# A helical minibinder against a Pseudonocardia protein

The starting design is a 65-residue minibinder that lays two helices against a tetrapyrrole methylase domain-containing protein from an unclassified Pseudonocardia.

Target sequence, possibly one domain of the protein: MTQPVLQTTNTLVGVGVGPGDPELVTAEVADLLATAEVVFVPVTAQAETGRAERTVLYYAEAWRVDPVVVAPPGCGRAPDAAAVQVAAWFAAHPGSTAVFATSGDPSVHPVFGRLAASVRVLLGALDLRFVPGNRAVRGEAS

Starting binder: SKEKEERKKRLIESMKRRAKNFPIAIEIIAKNSKDKKEFKELIAEFISAFIYTNRYILKQLKKLS

Co-folded model of the target and the binder:
């Protein structure tokens, strides 16, 4: 028995927003931030506005941005409260796309990697994409 | 000040969204807990993070007032 074409395939996109000027993100990142149904931004226990949040708000309407309190690498358990929060969002919006903004490369980001794996376990299935914030540094290539 | 007001609105909407999704989160924990001990641990962790995030958001809103 096959699933319908419109089944609840959820997509989580890790997006690199970099530490630099918000205008320097790639066109693909800017488009994802502007159109995604929700943009999760990590916040720390220090209650600081993160660099990721600053860049995200340059492109995304504020009502689509959702803070997620994340544990430092190696400190949290999986699944954890952050993974439950993200999974609950997908359960309320089946078949949707969410962005998670990182200040670095999402493909090697330990917090995002753990979160994504935990969300996949909680939901049973999750499409995962990684979109870097910029190309390799061109001026420093040797 | 428009950026300040938009940030206040975002934080309030986040709190509302997280509260609306709270029962869904509890269902997810129940479905993904292998036994009663794990269920209690995940519930306690989730509630602690939920309260902590609410306190975080309230602190940010106070700074914007």
């Amino acid at each position: 028995m096959t699933q319908p074409v419109l089944q609840t395939t959820n997509t989580l996109v890790g997006v690199g927003v970099g530490p630099g000027d918000p205008e320097l993100v790639t066109a693909e990142v800017a488009d994802l931030l502007a159109t995604a149904e929700v943009v999760f931004v990590p916040v720390t226990a220090q209650a600081e506005t993160g660099r990721a949040e600053r860049t995200v708000l340059y492109y995304a309407e504020a009502w689509r941005v959702d803070p997620v309190v994340v544990a430092p690498p190696g400190c949290g358990r999986a699944p954890d409260a952050a993974a439950v929060q993200v999974a609950a969002w997908f359960a309320a919006h089946p078949g949707s796309t969410a962005v998670f903004a990182t200040s670095g490369d999402p493909s090697v980001h330990p917090v995002f990697g753990r979160l994504a794996a935990s969300v996949r376990v909680l939901l049973g299935a999750l499409d995962l994409r990684f979109v870097p914030g910029n190309r390799a540094v061109r001026g420093e290539a040797s | 000040s428009k950026e300040k007001e938009e940030r206040k609105k975002r934080l309030i909407e986040s709190m509302k969204r997280r509260a609306k999704n709270f029962p869904i989160a509890i269902e997810i924990i129940a479905k993904n807990s292998k036994d009663k001990k794990e269920f209690k641990e995940l519930i306690a962790e989730f509630i602690s993070a939920f309260i902590y995030t609410n306190r975080y958001i309230l602190k940010q809103l106070k700074k914007l007032s």

On helix 1, binder Arg10 and Arg17 form salt bridges with target Glu53 and Asp66, respectively. Farther along, binder Ile24, Ile28 and Ile29 cover a nonpolar target patch that includes Val84, Ala88 and Leu122. On helix 2, binder Glu45 pairs with target Arg77, while binder Tyr52, Thr53 and Ile57 lie along the target strand carrying Pro67 and Val69.

All structures are models, and the binding effects estimated from them have not been tested by experiment. Each round alters the incumbent, the best design so far.

## The target's strand and the helix beyond Arg77

Round 1 makes Ser14Gly, and the design is predicted to bind much more tightly. Serine, on helix 1, hydrogen-bonds to target Asp66 and touches Pro67, whereas glycine has no lasting contact. Over on helix 2, binder Leu42 gains contact with target Asp80 and Val84, so removing the serine may let the whole binder settle differently. This design becomes the incumbent.

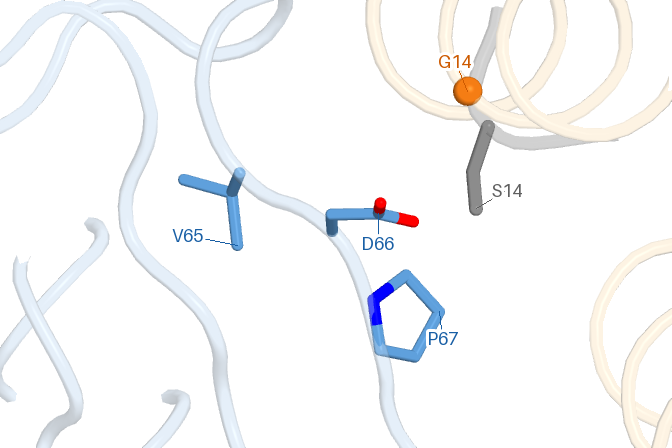
Ser14Gly, with the old side chain in gray, the new residue in orange, and target Val65, Asp66 and Pro67 in blue. Each close-up shows one of several predicted models, with close polar atoms joined by dashes; the text follows the consensus of the predictions, so the two can differ.

With Glu45Met, the round 2 design is predicted to bind much more weakly. Methionine touches target Cys75 but gives up the salt bridge to Arg77, and binder Glu41 loses its own bridge to that arginine. Negative charge appears useful here despite the nearby target Asp80. Glu45 stays.

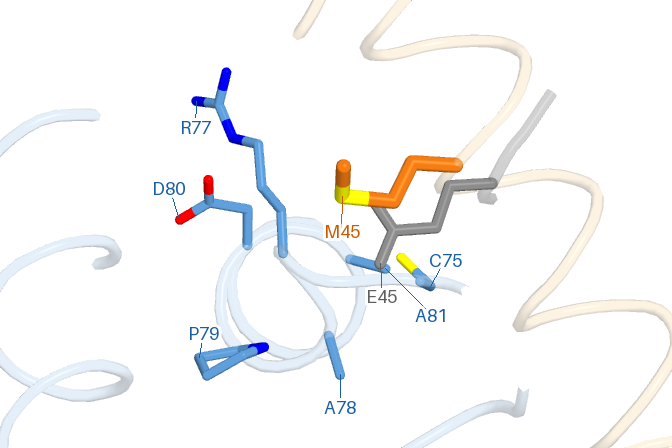
Glu45Met beside target Cys75, Arg77, Asp80 and Ala81.

Round 3 tries Ala25Ile, and predicted binding is much weaker. The alanine, on helix 1, only grazes target Val84 and Ala88. With isoleucine the binder cannot be placed reliably, so crowding by the larger side chain is only a guess. The change is dropped.

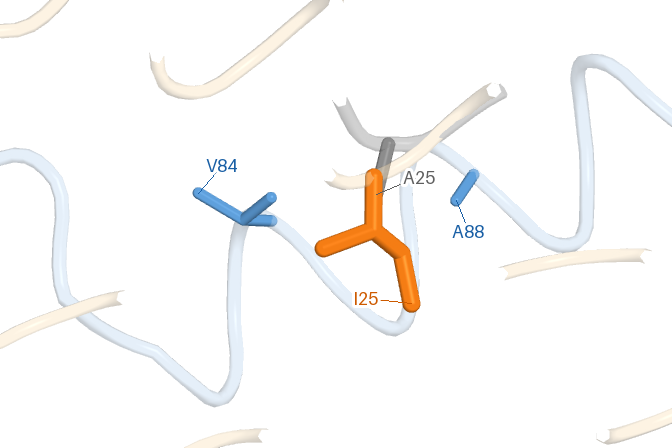
Ala25Ile with target Val84 and Ala88.

Asn32His, in round 4, gives a design predicted to bind more tightly. Histidine keeps the asparagine's contact with target Leu122 and also reaches Pro79. Its flat ring plausibly offers more surface to these two nonpolar side chains. His32 is carried forward.

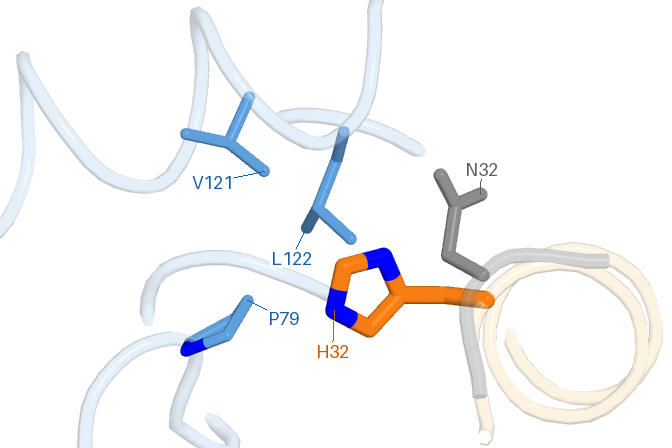
Asn32His near target Pro79, Val121 and Leu122.

In round 5, Phe46Leu is predicted to weaken binding. Phenylalanine extends from helix 2 across target Ala81, Val84 and Gln85, while leucine retains only Gln85. Binder Tyr56 also loses a hydrogen bond to target Glu53. Leucine, though hydrophobic, probably covers too little of the target helix, and Phe46 remains.

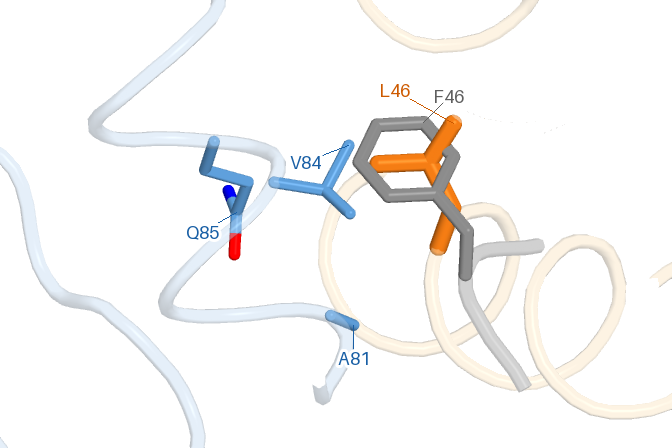
Phe46Leu with target Ala81, Val84 and Gln85.

## The far half of helix 2

Round 6 introduces Leu58Lys, and the binder is predicted to bind much more weakly. Neither side chain makes a lasting contact with the target, so the contacts do not explain the result. A charge here might disturb the binder's own fold. The incumbent keeps leucine.

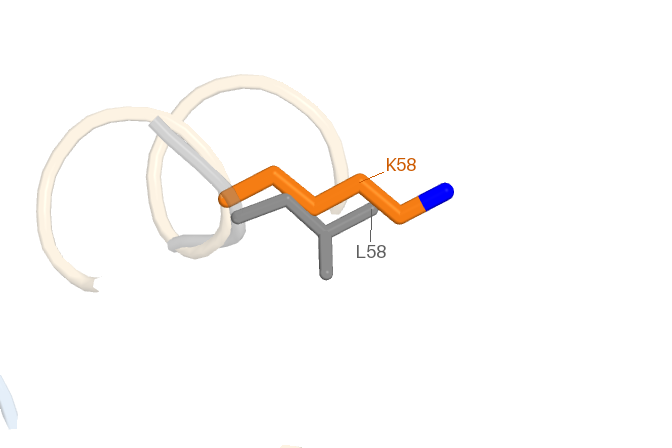
Leu58Lys, with the old binder superimposed on the new pose and no target residue near enough to draw.

Round 7 combines Arg10Lys with Ala49Asn and leaves predicted binding about the same. In the incumbent, binder position 10 now rests against target Trp63, and lysine does likewise. Asparagine preserves the alanine's contact with target Val69, although binder Tyr52 loses touch with target Val43. The separate effects are unknown, and neither change is kept.

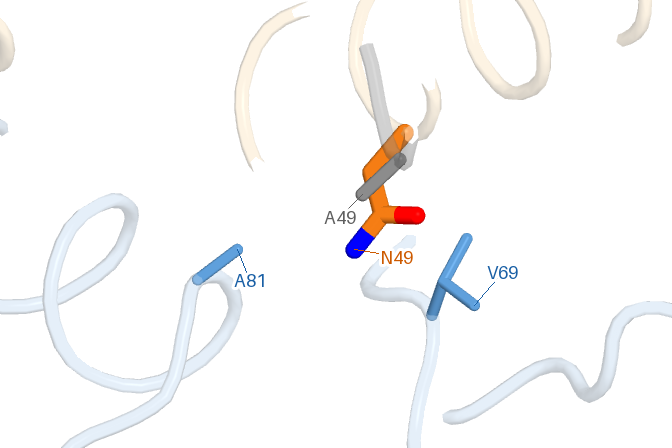
Ala49Asn with target Val69 and Ala81.

After Tyr56Val in round 8, the design is predicted to bind much more weakly. Tyrosine reaches target Glu53 with a hydrogen bond, but the short valine finds no steady partner. Binder Leu42 and Glu45 also lose their packing against target Asp80 and Ala81. The loss could reflect the missing hydroxyl, the missing ring or valine's poor fit to a helix. The incumbent stands.

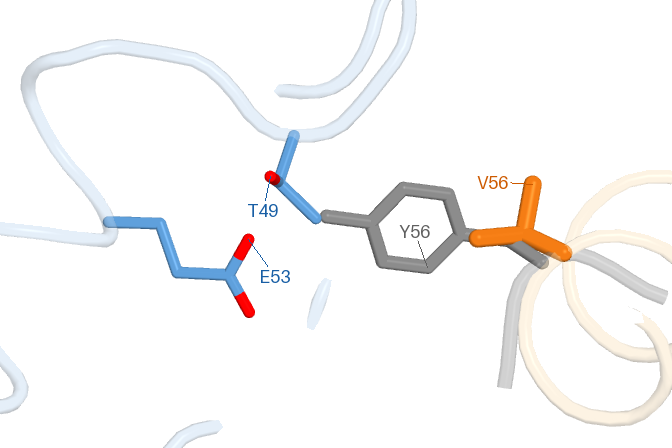
Tyr56Val near target Thr49 and Glu53.

Glu38Asp and Gln60Trp arrive together in round 9, with little effect on predicted binding. Neither original residue has a steady target contact. Aspartate forms a salt bridge with target Arg77, while tryptophan hydrogen-bonds to target Glu53 and lies against Leu57, Val65 and Pro67. Costs such as stripping water from charged groups may offset these gains, a reminder that a larger interface need not be a better one. Both changes are set aside.

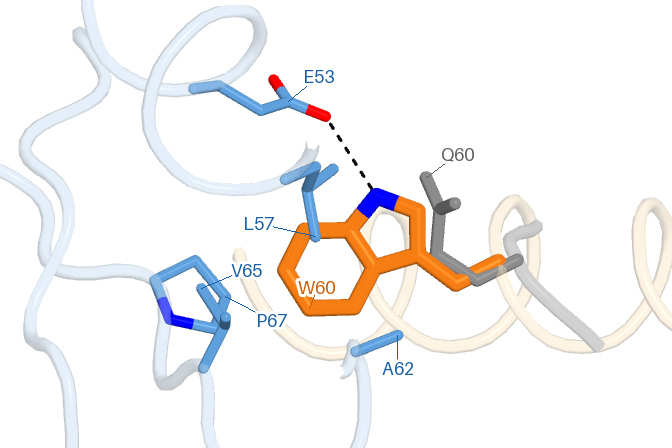
Gln60Trp, with the old binder superimposed on the new pose, among target Glu53, Leu57, Val65 and Pro67.

## Target Trp63 and the neighboring strands

Round 10 makes Gly14Leu, and the result is predicted to bind more tightly. Where glycine has no steady contact, leucine meets target Trp63, and binder Thr53 gains contact with target Val68. Leucine can bury part of the indole ring and also favors a helix more than glycine does. The earlier gain from replacing serine thus seems more about shedding a polar group than about making room. Leu14 joins the incumbent.

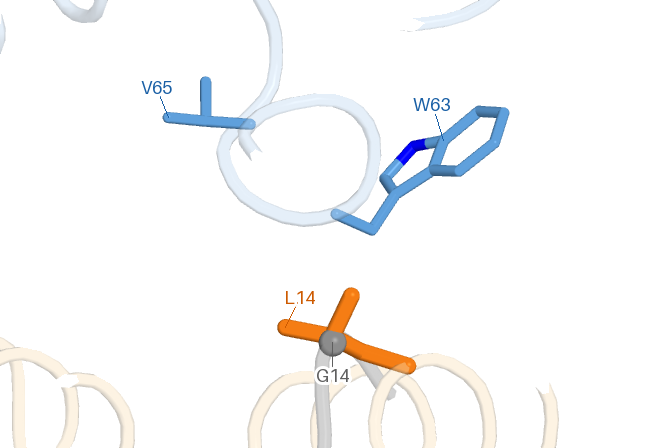
Gly14Leu beside target Trp63 and Val65.

Pairing Arg10Lys with Tyr56Phe, round 11 yields a design predicted to bind more tightly. Lysine maintains the contact with target Trp63. Phenylalanine loses the hydrogen bond to target Glu53 but stays against Val43 and Pro67, where the incumbent's tyrosine also lies. Set beside the valine result, this suggests that the ring matters more than the hydroxyl.

Elsewhere, binder Arg7 and Leu11 come onto target Trp63 and binder Gln60 onto target Ala62, while some contacts lapse, including that of binder His32 with target Pro79. This round alone cannot divide the credit, and both changes go forward.

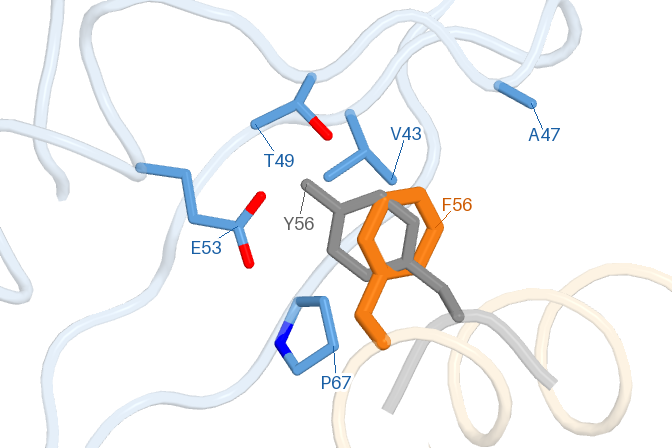
Tyr56Phe with target Val43, Glu53 and Pro67.

## Along both binder helices

Round 12 tries Glu45Asp, and predicted binding is essentially unchanged. Glutamate bridges to target Arg77 and hydrogen-bonds to the backbone of Ala81, whereas the shorter aspartate only brushes them. Given the methionine result, a negative charge in this neighborhood may matter more than those exact bonds. Glutamate is retained.

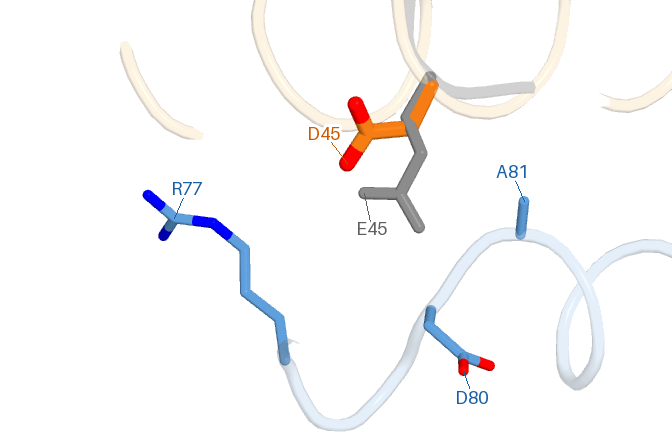
Glu45Asp near target Arg77, Asp80 and Ala81.

The Ile24Val design of round 13 is predicted to bind about as tightly as the incumbent. Valine still touches target Ala88 but no longer reaches Ala92, and binder His32 regains target Pro79. This end of the nonpolar patch seems to tolerate a smaller side chain. The change is not adopted.

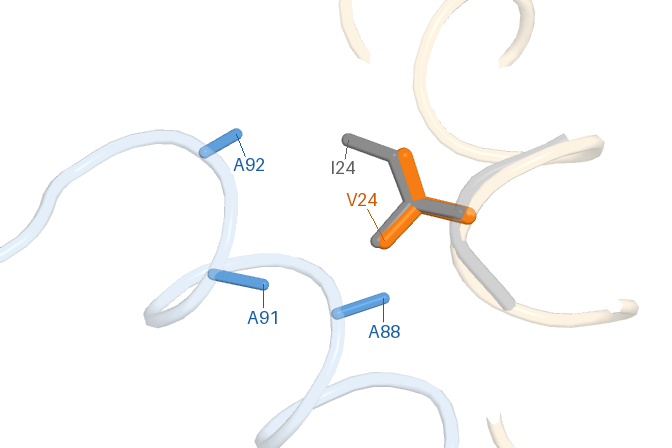
Ile24Val with target Ala88, Ala91 and Ala92.

In round 14, Leu11Lys produces a design predicted to bind more weakly. Leucine nestles against target Ala62 and Trp63, while lysine only skims Ala62. Binder Arg7 and Gln60 lose their hold on the same patch, and contacts gained elsewhere apparently do not compensate. The position seems to need a compact nonpolar group, and Leu11 stays.

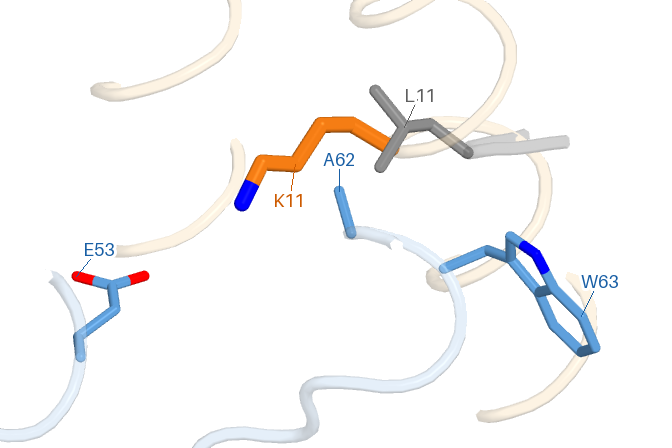
Leu11Lys near target Glu53, Ala62 and Trp63.

Leu42Val, in round 15, makes no appreciable difference to predicted binding. The side chain's contact shifts from target Asp80 to Pro79, which binder His32 also regains. Binder Glu45 loses its contacts with target Ala81 but moves away from the like charge of Asp80. These effects may cancel, and the incumbent is unchanged.

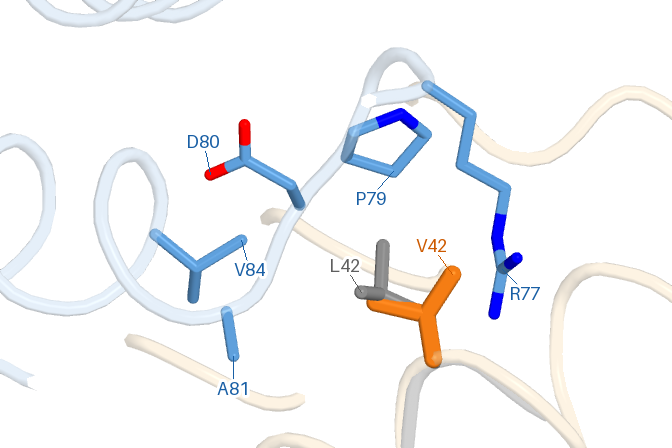
Leu42Val with target Pro79, Asp80 and Ala81.

## The N-terminal turns of helix 1

Round 16 makes the reversal Lys10Arg, and the design is predicted to bind about equally well. Both residues lean on target Trp63. Binder Arg17 gains a salt bridge to target Asp66 and a contact with Trp89, without clear benefit. Because this reversal leaves Phe56 in place, it points to Tyr56Phe as the likely source of the gain in round 11. Lys10 remains.

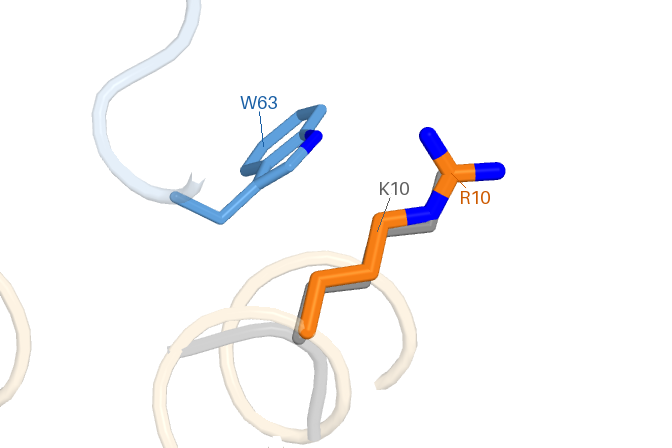
Lys10Arg beside target Trp63.

With Arg7Lys in round 17, predicted binding holds level. Lysine takes over the arginine's contact with target Trp63. Each offers a long aliphatic stem and a positive tip, both of which can suit an aromatic ring. The incumbent keeps Arg7.

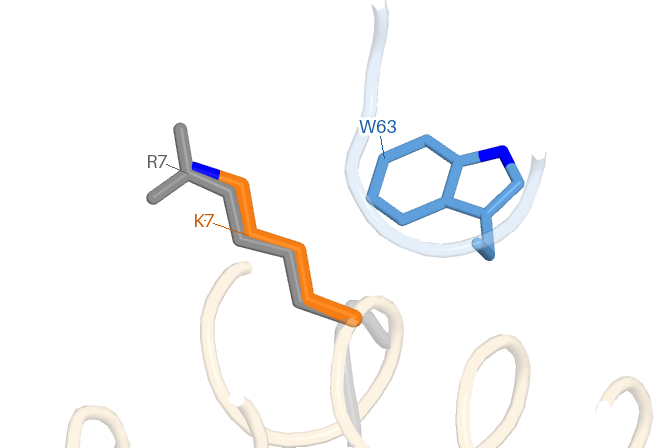
Arg7Lys beside target Trp63.

Round 18 tries Arg7Trp, and the design is predicted to bind much more weakly. The new tryptophan fails to keep the contact with target Trp63 and finds no stable alternative. Binder Leu11 also leaves that ring, and binder Gln60 trades target Ala62 for a hydrogen bond to Glu53. A bulky, rigid side chain may unseat this whole cluster, and the change is discarded.

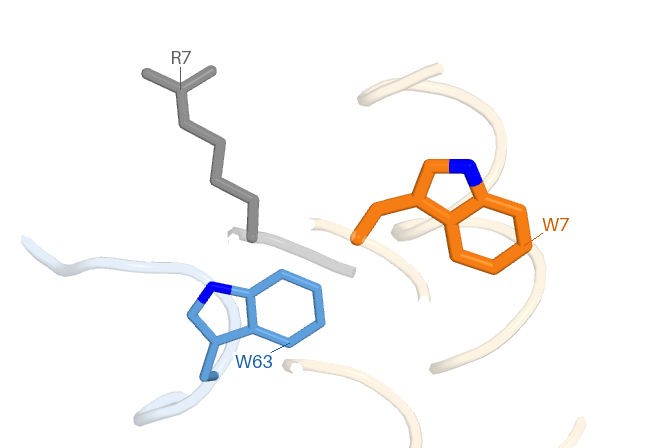
Arg7Trp with target Trp63.

## The interface as a whole

The best design is the incumbent from round 11, which is predicted to bind much more tightly than the start. It carries Arg10Lys, Ser14Leu (by way of glycine), Asn32His and Tyr56Phe.

Final binder: SKEKEERKKKLIELMKRRAKNFPIAIEIIAKHSKDKKEFKELIAEFISAFIYTNRFILKQLKKLS

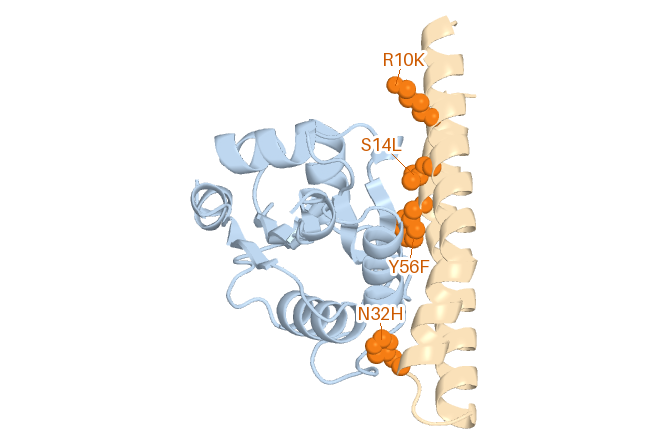
The whole final complex, with the target in pale blue, the binder in pale orange and the side chains that differ from the start as orange spheres.

On helix 1, the predictions favor surrounding target Trp63 with leucines at binder positions 11 and 14 and with arginine or lysine at 7 and 10. Binder Ile24, Ile28 and Ile29 cover the nonpolar patch around target Val84 and Ala88, with valine tolerated at 24. Histidine is preferred to asparagine at 32, beside target Leu122.

On helix 2, they favor phenylalanine both at 46, against the target helix, and at 56, against target Val43 and Pro67. They also favor an acidic residue at 45, near target Arg77, which binder Glu41 engages as well. Position 42 accepts leucine or valine. Binder Tyr52, Thr53 and Ile57 line the target strand, though no round tests them.

The predictions argue against bulky replacements such as tryptophan at binder position 7 or, with an uncertain pose, isoleucine at 25. They also disfavor serine at 14, methionine at 45, smaller aliphatic residues in place of the rings at 46 and 56, and lysine at 11 or 58, even though position 58 has no steady contact with the target.